Mutational analysis of a minibinder against a Pseudomonadota tail assembly chaperone

The target was a tail assembly chaperone from Pseudomonadota.

Target sequence: MDQTAIIKKIRDARSIWIELGDGKKIQIIRPTELQAYQKFYKKNDTGLMVFSLEFDAVKEFITAWDGFTEADILGQEIGSSDKIDYQPAFFDEVLADRIEWVPIIVGGLIAEIEKAQKKKADSVKK

Starting binder sequence: SLTYDFDMTEEEAKEILDEDLTEEERELAEFAYEVGEKYRKAGGSPAFPYKLAAVTLQMLRERNQ

Computed backbone of the complex, before any changes:
Amino acid sequence: MDQTAIIKKIRDARSIWIELGDGKKIQIIRPTELQAYQKFYKKNDTGLMVFSLEFDAVKEFITAWDGFTEADILGQEIGSSDKIDYQPAFFDEVLADRIEWVPIIVGGLIAEIEKAQKKKADSVKK
Amino acid sequence: SLTYDFDMTEEEAKEILDEDLTEEERELAEFAYEVGEKYRKAGGSPAFPYKLAAVTLQMLRERNQ
């Protein structure tokens, strides 16, 4: 198996599709433990170092979407029904008026992180 | 920017959700709770729906300031 195929299998194993509704979905890739440690380790109000996921950092783990159109980005009066491919620059425009997607996307990412942590913890326990 | 706090307890989340909520806040918090329940059933922690709802409410409030 060549390096490209190995990398694809690693990436695919960490990727899931999240349904947003209205025929739309978004693909996220779960952070590795190292990425989570580097991106999310911050002091809380009591000075304790904790993991805290910032929403701006969530964008780094979005890899694709499906079902989005020009109208979704530009508004119904300007945008057509033509499908548009995911680009990170469009993410903020899409979420500007769709705060209900925040818990879906954030929740999906956190749920995957928690499942991986639980699976690892369970394999260590006797 | 908006944040999610991994170390919030279920009880802290419930206290946030027991506050007086606007109609918009209540609808979003209820939706976020339902989203969290779907993820919890797929293998998540029992506290997850409350935490997701509470954090989502806080994000909405910060945005509306």
């Amino acid at each position: 198996m060549d390096q490209t195929a190995i990398i694809k299998k690693i990436r695919d194993a960490r990727s899931i599709w999240i349904e947003l509704g209205d025929g739309k979905k978004i693909q996220i890739i779960r952070p590795t433990e190292l990425q989570a440690y580097q991106k999310f380790y911050k002091k809380n109000d009591t000075g304790l170092m904790v993991f805290s996921l910032e929403f701006d950092a969530v964008k780094e783990f979005i890899t694709a979407w499906d079902g989005f159109t020009e109208a979704d980005i530009l508004g119904q009066e300007i945008g057509s029904s033509d499908k548009i491919d995911y680009q990170p620059a469009f993410f903020d425009e899409v979420l500007a008026d769709r705060i209900e997607w925040v818990p879906i996307i954030v929740g999906g990412l956190i749920a995957e992180i928690e499942k991986a942590q639980k699976k690892k913890a369970d394999s260590v326990k006797k | 920017s908006l944040t999610y706090d991994f170390d919030m307890t279920e009880e802290e989340a419930k206290e946030i959700l027991d506050e007086d909520l606007t109609e918009e806040e209540r609808e979003l918090a209820e939706f976020a709770y339902e989203v969290g329940e779907k993820y919890r059933k797929a293998g998540g922690s029992p506290a997850f729906p409350y935490k997701l709802a509470a954090v989502t409410l806080q994000m909405l409030r910060e945005r509306n300031q």

All structures and effects on binding described here came from computation, not from experiment.

(1) L28Q replaced Leu28 in helix 2 of the binder, which lay against target Glu100. The mutation was predicted to weaken binding relative to the starting design, which remained the baseline. The mutant could not be placed reliably on the target; a polar amide may have been a poor substitute for leucine's nonpolar surface.

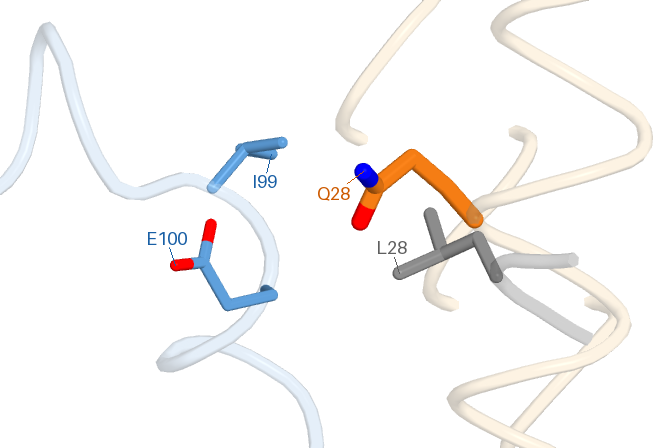
L28Q beside target Ile99 and Glu100, with the old side chain in gray, the new one in orange and target residues in blue. Dashes in these pictures mark polar contacts in a single prediction; the text follows the consensus of the predictions, so the two can differ.

(2) F31K+Y39I removed two aromatic residues from helix 2. Binder Phe31 had contacted target Glu100, Pro103 and Ile104, while Tyr39 had hydrogen-bonded to the backbone of target Ile104 and covered Gly107, Gly108 and Ala111. The pair was predicted to be deleterious and was discarded. No dependable binding mode emerged, possibly because ring packing along the target helix was lost.

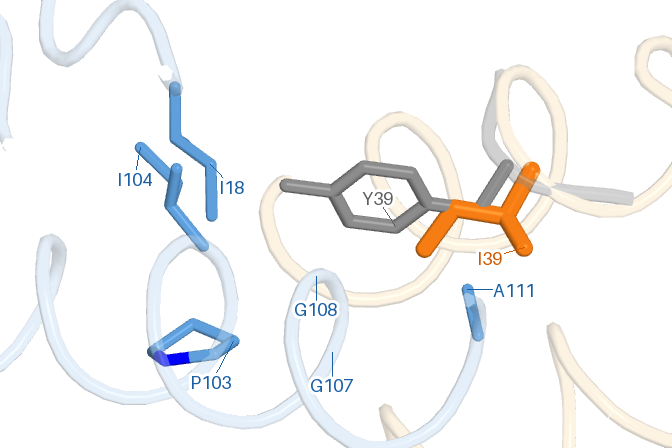
Y39I, overlaid on the earlier pose, near target Ile104, Gly107, Gly108 and Ala111.

(3) F6V+F48Y altered Phe6 in the binder's N-terminal loop, which paired with the backbone of target Phe51 and contacted Phe51 and Ile110, and Phe48 in helix 3, which met target Gly107 and Ile110. Binding was predicted to weaken, and the baseline stood. The mutant's placement was uncertain, and the effects of the smaller valine and the added hydroxyl could not be separated.

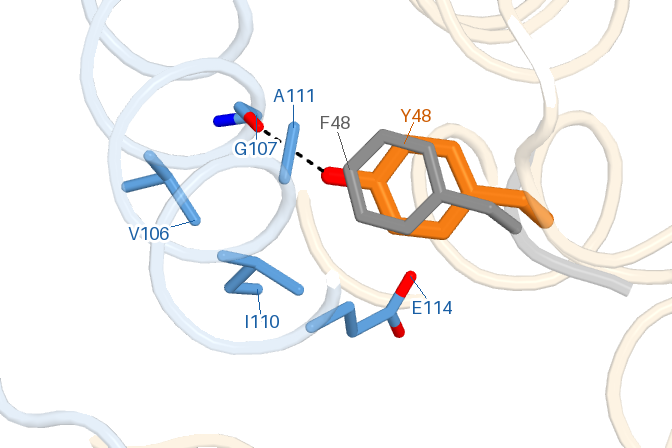
F48Y near target Gly107, Ile110, Ala111 and Glu114.

(4) F48M exchanged the same helix 3 ring, seated on target Gly107 and Ile110, for methionine. This was predicted to strengthen binding, and the mutant became the baseline. Met48 kept the contact with target Ile110 but not Gly107. A flexible hydrophobic chain may have fitted beside the isoleucine more easily than a rigid ring.

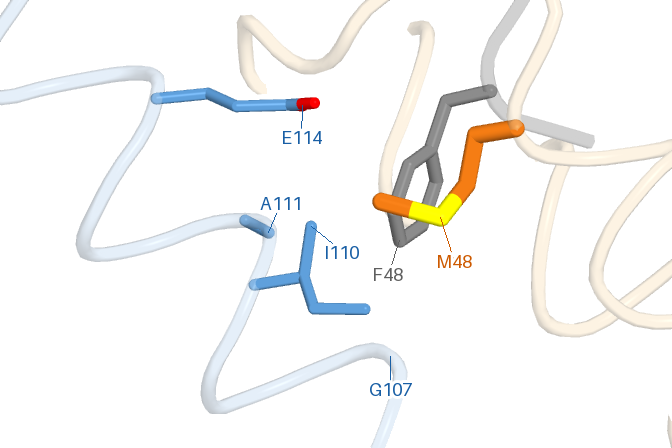
F48M with target Gly107, Ile110, Ala111 and Glu114.

(5) L28F enlarged binder Leu28, which now touched target Ile99 and Glu100. The mutation was predicted to be beneficial and was carried forward. Phe28 rested against target Ile99 and Pro103. Aromatic rings pack well on proline, and together with L28Q the result suggested that this position favored a broad nonpolar surface.

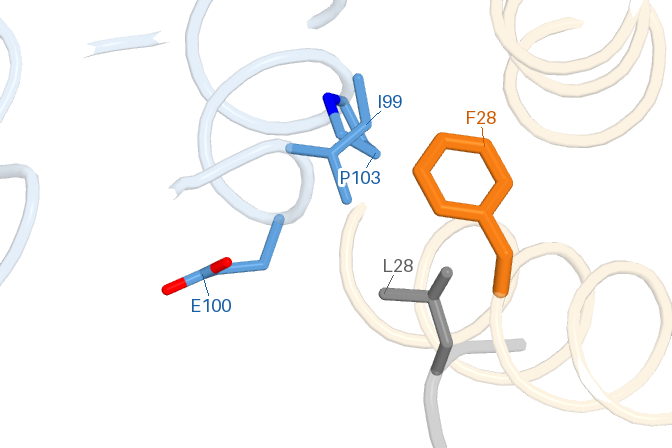
L28F beside target Ile99, Glu100 and Pro103.

(6) L52Y placed tyrosine in helix 3, where binder Leu52 sat against target Pro103, Val106 and Gly107. It was predicted to weaken binding greatly and was rejected. Tyr52 formed hydrogen bonds to the target backbone at Pro103 and Gly107 but lost contact with Val106. The new bonds probably could not compensate for a poorer fit in a tight, nonpolar site.

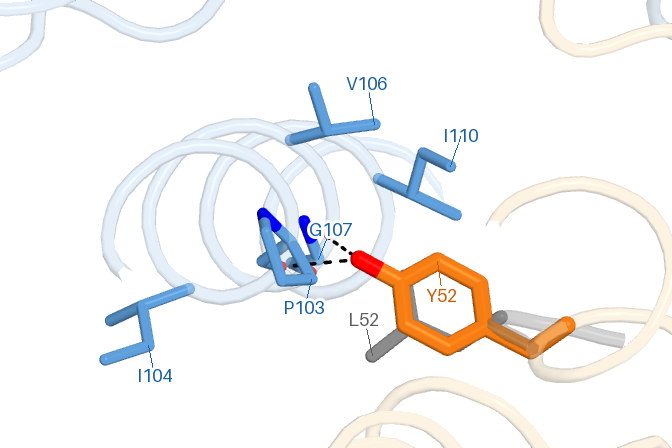
L52Y facing target Pro103, Val106 and Gly107.

(7) V55F+R63K changed two helix 3 residues: Val55, which only grazed target Leu53, and Arg63, which leaned on target Ile99. The combination was predicted to be deleterious and was not kept. Phe55 reached target Val106, Lys63 stayed on target Ile99, and the N-terminal loop gained contacts. Binder Leu52, however, lost Val106, so the new ring may have competed with existing packing.

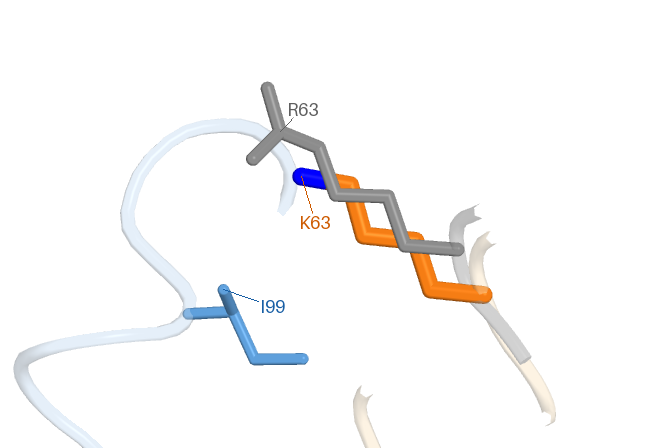
R63K near target Ile99, with the earlier binder overlaid on the new pose.

(8) Y39E+L52E introduced two glutamates. Binder Tyr39 had hydrogen-bonded to the target backbone at Ile104 and Gly108, and Leu52 had covered target Pro103, Val106 and Gly107. The mutant was predicted to bind much more weakly and was dropped. No reliable complex was obtained, plausibly because burying carboxylates against this uncharged helical face would be costly.

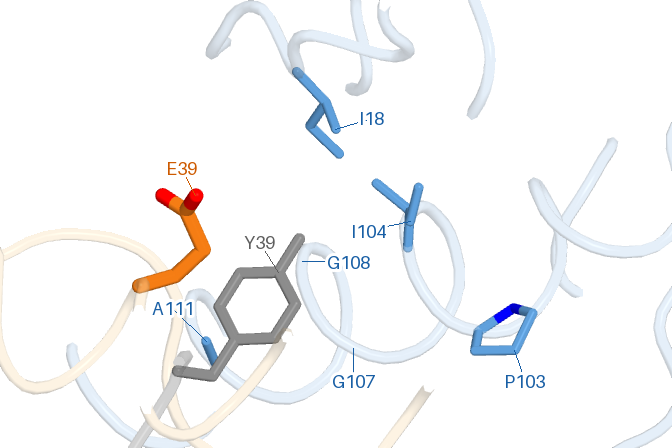
Y39E, overlaid on the earlier pose, with target Ile104, Gly107, Gly108 and Ala111.

(9) L2N+G44A modified two binder loop residues: Leu2, which had no persistent target contact, and Gly44, which brushed target Glu114. The pair was predicted to strengthen binding and joined the baseline. Asn2 made marginal contact with target Leu53 and Glu54, as did Ala44 with target Ala111 and Glu114. Binder Ser1 newly packed against and hydrogen-bonded to target Glu54, so a better-seated terminus may have contributed, although neither mutation could be credited alone.

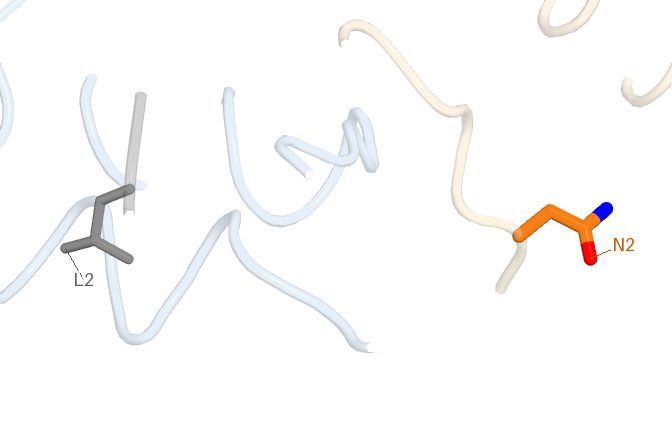
L2N, with the earlier binder overlaid on the new pose and no target residue near enough to draw.

(10) M48A shortened binder Met48, which lay on target Ile110 and Ala111. This was predicted to be strongly deleterious, and methionine was retained. Ala48 had no lasting contact, and binder Tyr39 lost target Ala111, although contacts appeared elsewhere. The position apparently needed a side chain long enough to reach the target helix.

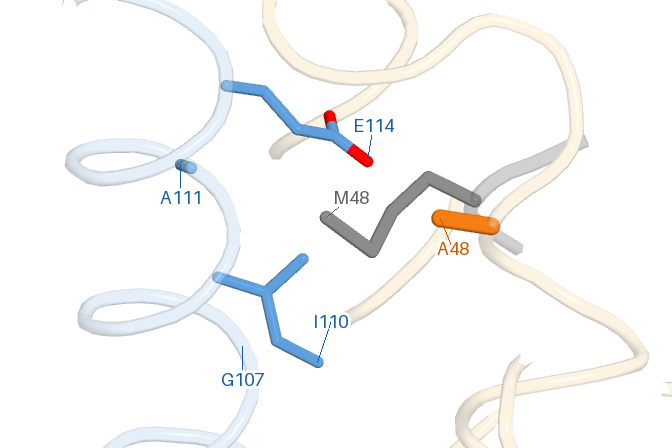
M48A near target Gly107, Ile110, Ala111 and Glu114.

(11) F31R put a positive charge in place of binder Phe31, which contacted target Glu100 and Ile104. Weaker binding was predicted, leaving the baseline unchanged. Arg31 scarcely reached target Glu100 and formed no salt bridge. Nonpolar contact with target Ile104 seemed more valuable than an opposite charge near the glutamate.

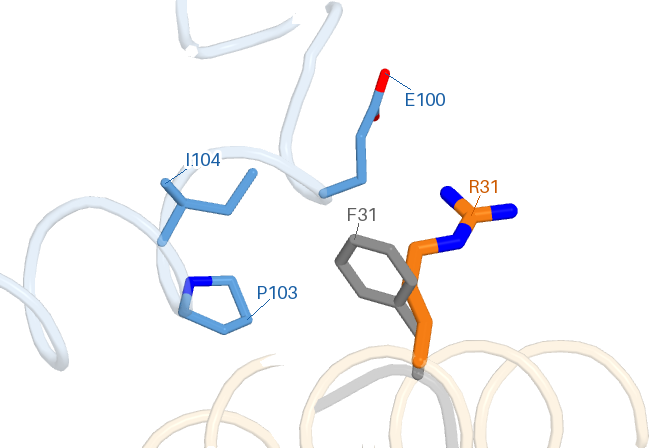
F31R beside target Glu100, Pro103 and Ile104.

(12) S45R+L52V replaced binder Ser45, a loop residue hydrogen-bonded to target Glu114 through its backbone and side chain, and Leu52, which met target Pro103, Val106 and Gly107. The pair was predicted to weaken binding severely and was discarded. Arg45 kept the backbone bond, while Val52 touched only target Pro103. The binder shifted, gaining a salt bridge from its Lys51 to target Glu114 but losing the pairing of its Tyr4 with target Leu53. Either reduced packing or loss of the serine hydroxyl may have unseated it.

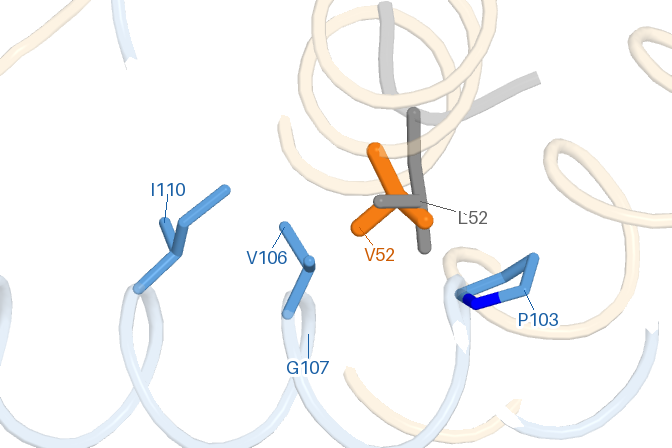
L52V facing target Pro103, Val106, Gly107 and Ile110.

(13) D5M replaced Asp5 in the N-terminal loop, which lightly touched target Val50, Phe51 and Ser52. The mutation was predicted to be deleterious and was set aside. The binder moved, with Met5 packing against target Tyr41 and making a backbone hydrogen bond to it. Binder Ser1 and Tyr4 lost their bonds to target Glu54 and Leu53, suggesting that the hydrophobic side chain drew the loop out of register.

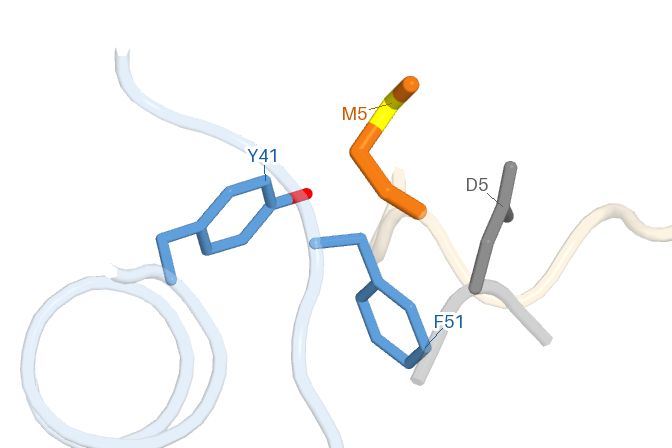
D5M near target Tyr41 and Phe51, with the earlier binder overlaid on the new pose.

(14) F31M substituted a flexible chain for the binder ring lying on target Glu100 and Ile104. It was predicted to weaken binding, so Phe31 stayed. Met31 contacted target Glu100 and Pro103; elsewhere in the binder, Met59 gained contacts while Ser1 and Tyr39 lost some. As with arginine, the loss of packing on target Ile104 was a plausible cause.

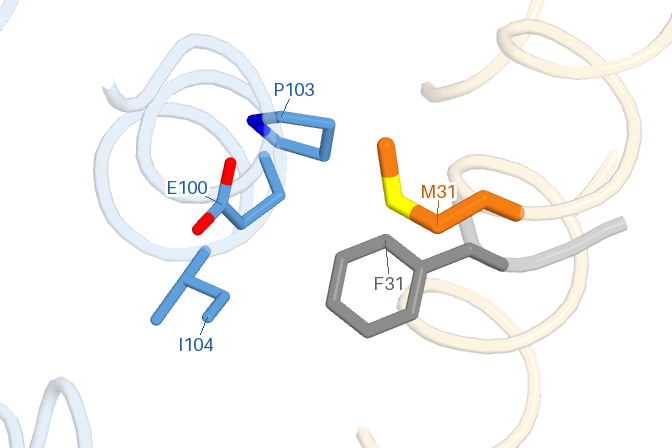
F31M with target Glu100, Pro103 and Ile104.

(15) T3V+D5N changed binder Thr3, which hydrogen-bonded to target Ser52 and rested on Glu54, and binder Asp5, which skimmed target Val50, Phe51 and Ser52. The pair was predicted to be beneficial and formed the new baseline. Val3 gave up the hydrogen bond but fitted against target Lys42, Ser52 and Glu54, while Asn5 kept the same faint contacts. Broader packing, removal of a negative charge, or both could have been responsible.

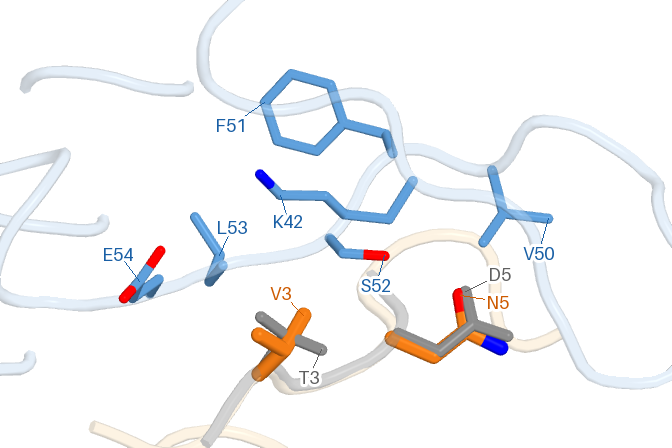
T3V+D5N alongside target Lys42, Val50, Phe51, Ser52 and Glu54.

(16) S1N+Y39I altered binder Ser1, hydrogen-bonded to target Glu54, and Tyr39, which bonded to the backbone of target Ile104 and Gly108 and also covered Gly107 and Ala111. A large loss of binding was predicted, and neither mutation was kept. The mutant had no well-defined position on the target. Isoleucine lacks tyrosine's reach and hydroxyl, which may have mattered, but its effect was not isolated.

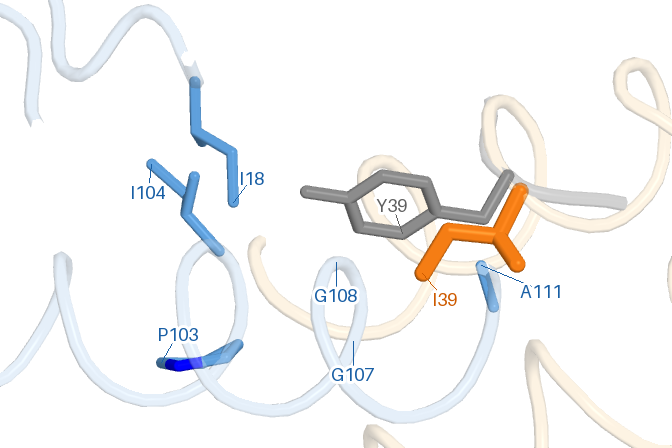
Y39I, overlaid on the earlier pose, beside target Ile104, Gly107, Gly108 and Ala111.

(17) Y4V replaced binder Tyr4, whose backbone paired with that of target Leu53. The mutation was predicted to be highly deleterious and was rejected. In a shifted complex, Val4 touched target Tyr37 and made a backbone hydrogen bond to target Gln117, while binder Phe6 lost its pairing with target Phe51. The baseline contacts did not explain the need for tyrosine, though its ring may have helped position the loop.

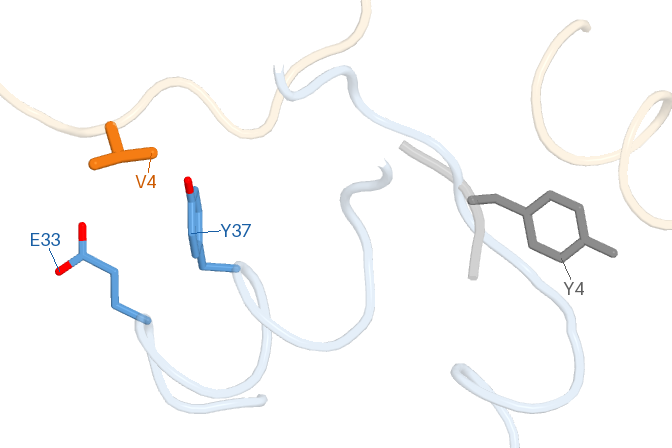
Y4V near target Glu33 and Tyr37, with the earlier binder overlaid on the new pose.

(18) A47S added a hydroxyl to binder Ala47, a helix 3 residue without sustained target contact. The change was predicted to be neutral and was not adopted. Ser47 likewise did not engage the target, which probably explained why either small residue was tolerated.

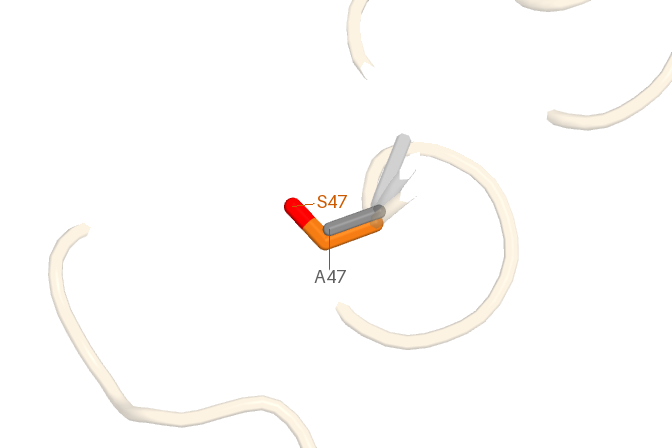
A47S, with no target residue near enough to draw.

(19) V3F+F6V swapped two residues in the N-terminal loop. Val3 had contacted target Lys42, Ser52 and Glu54, and Phe6 had paired with target Phe51 while nestling among Phe51, Leu53 and Ile110. The swap was predicted to weaken binding and was not retained. The binder shifted, leaving Phe3 in slight contact with target Ala36 and Tyr37. Val6 still touched target Phe51, but its backbone bonded to target Tyr41. The loop's register seemed to depend on where the bulky side chain sat.

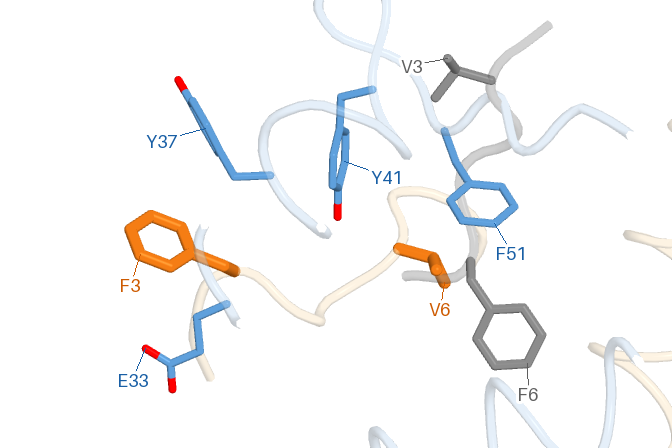
V3F+F6V near target Tyr37, Tyr41 and Phe51, with the earlier binder overlaid on the new pose.

The best design was mutant 15, carrying L2N+T3V+D5N+L28F+G44A+F48M. It was predicted to bind far more strongly than the starting design, and its interface was modelled with confidence.

Final binder sequence: SNVYNFDMTEEEAKEILDEDLTEEEREFAEFAYEVGEKYRKAGASPAMPYKLAAVTLQMLRERNQ

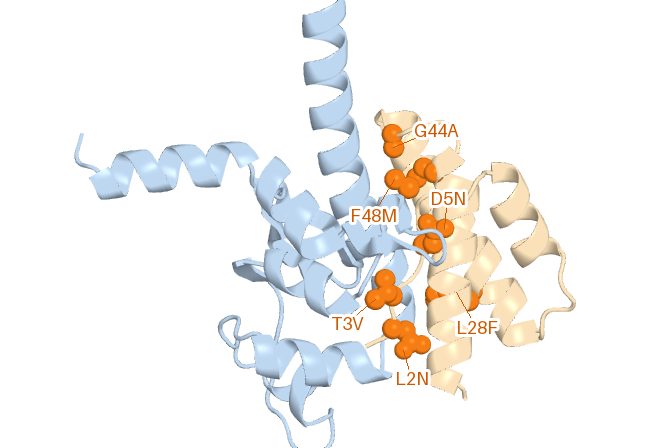
The final complex, with the target in pale blue, the binder in pale orange and side chains that differ from the start as orange spheres.

Overall, the predictions favored closely fitted, largely nonpolar coverage of the target helix from Ile99 to Ala111. Single mutations supported phenylalanine at binder position 28 against target Ile99 and Pro103, phenylalanine at 31 against target Ile104, methionine at 48 against target Ile110, and leucine rather than tyrosine at 52 against target Pro103, Val106 and Gly107. Binder Tyr39 lay over the target glycines and hydrogen-bonded to the helix backbone, and binder Ser45 bonded to target Glu114, although both were mutated only in combinations.

The predictions also favored an N-terminal loop whose backbone paired with target Phe51 and Leu53, with aromatic residues at binder positions 4 and 6, a compact valine at 3 and a small polar residue at 5; the evidence at 3 and 6 came from paired mutations. They disfavored charged or polar replacements at the nonpolar helix contacts, truncation at position 48, and loop mutations that pulled the binder toward target Tyr37 and Tyr41. Added hydrogen bonds or salt bridges were not predicted to compensate when the packing at position 52 or the loop's register was disturbed.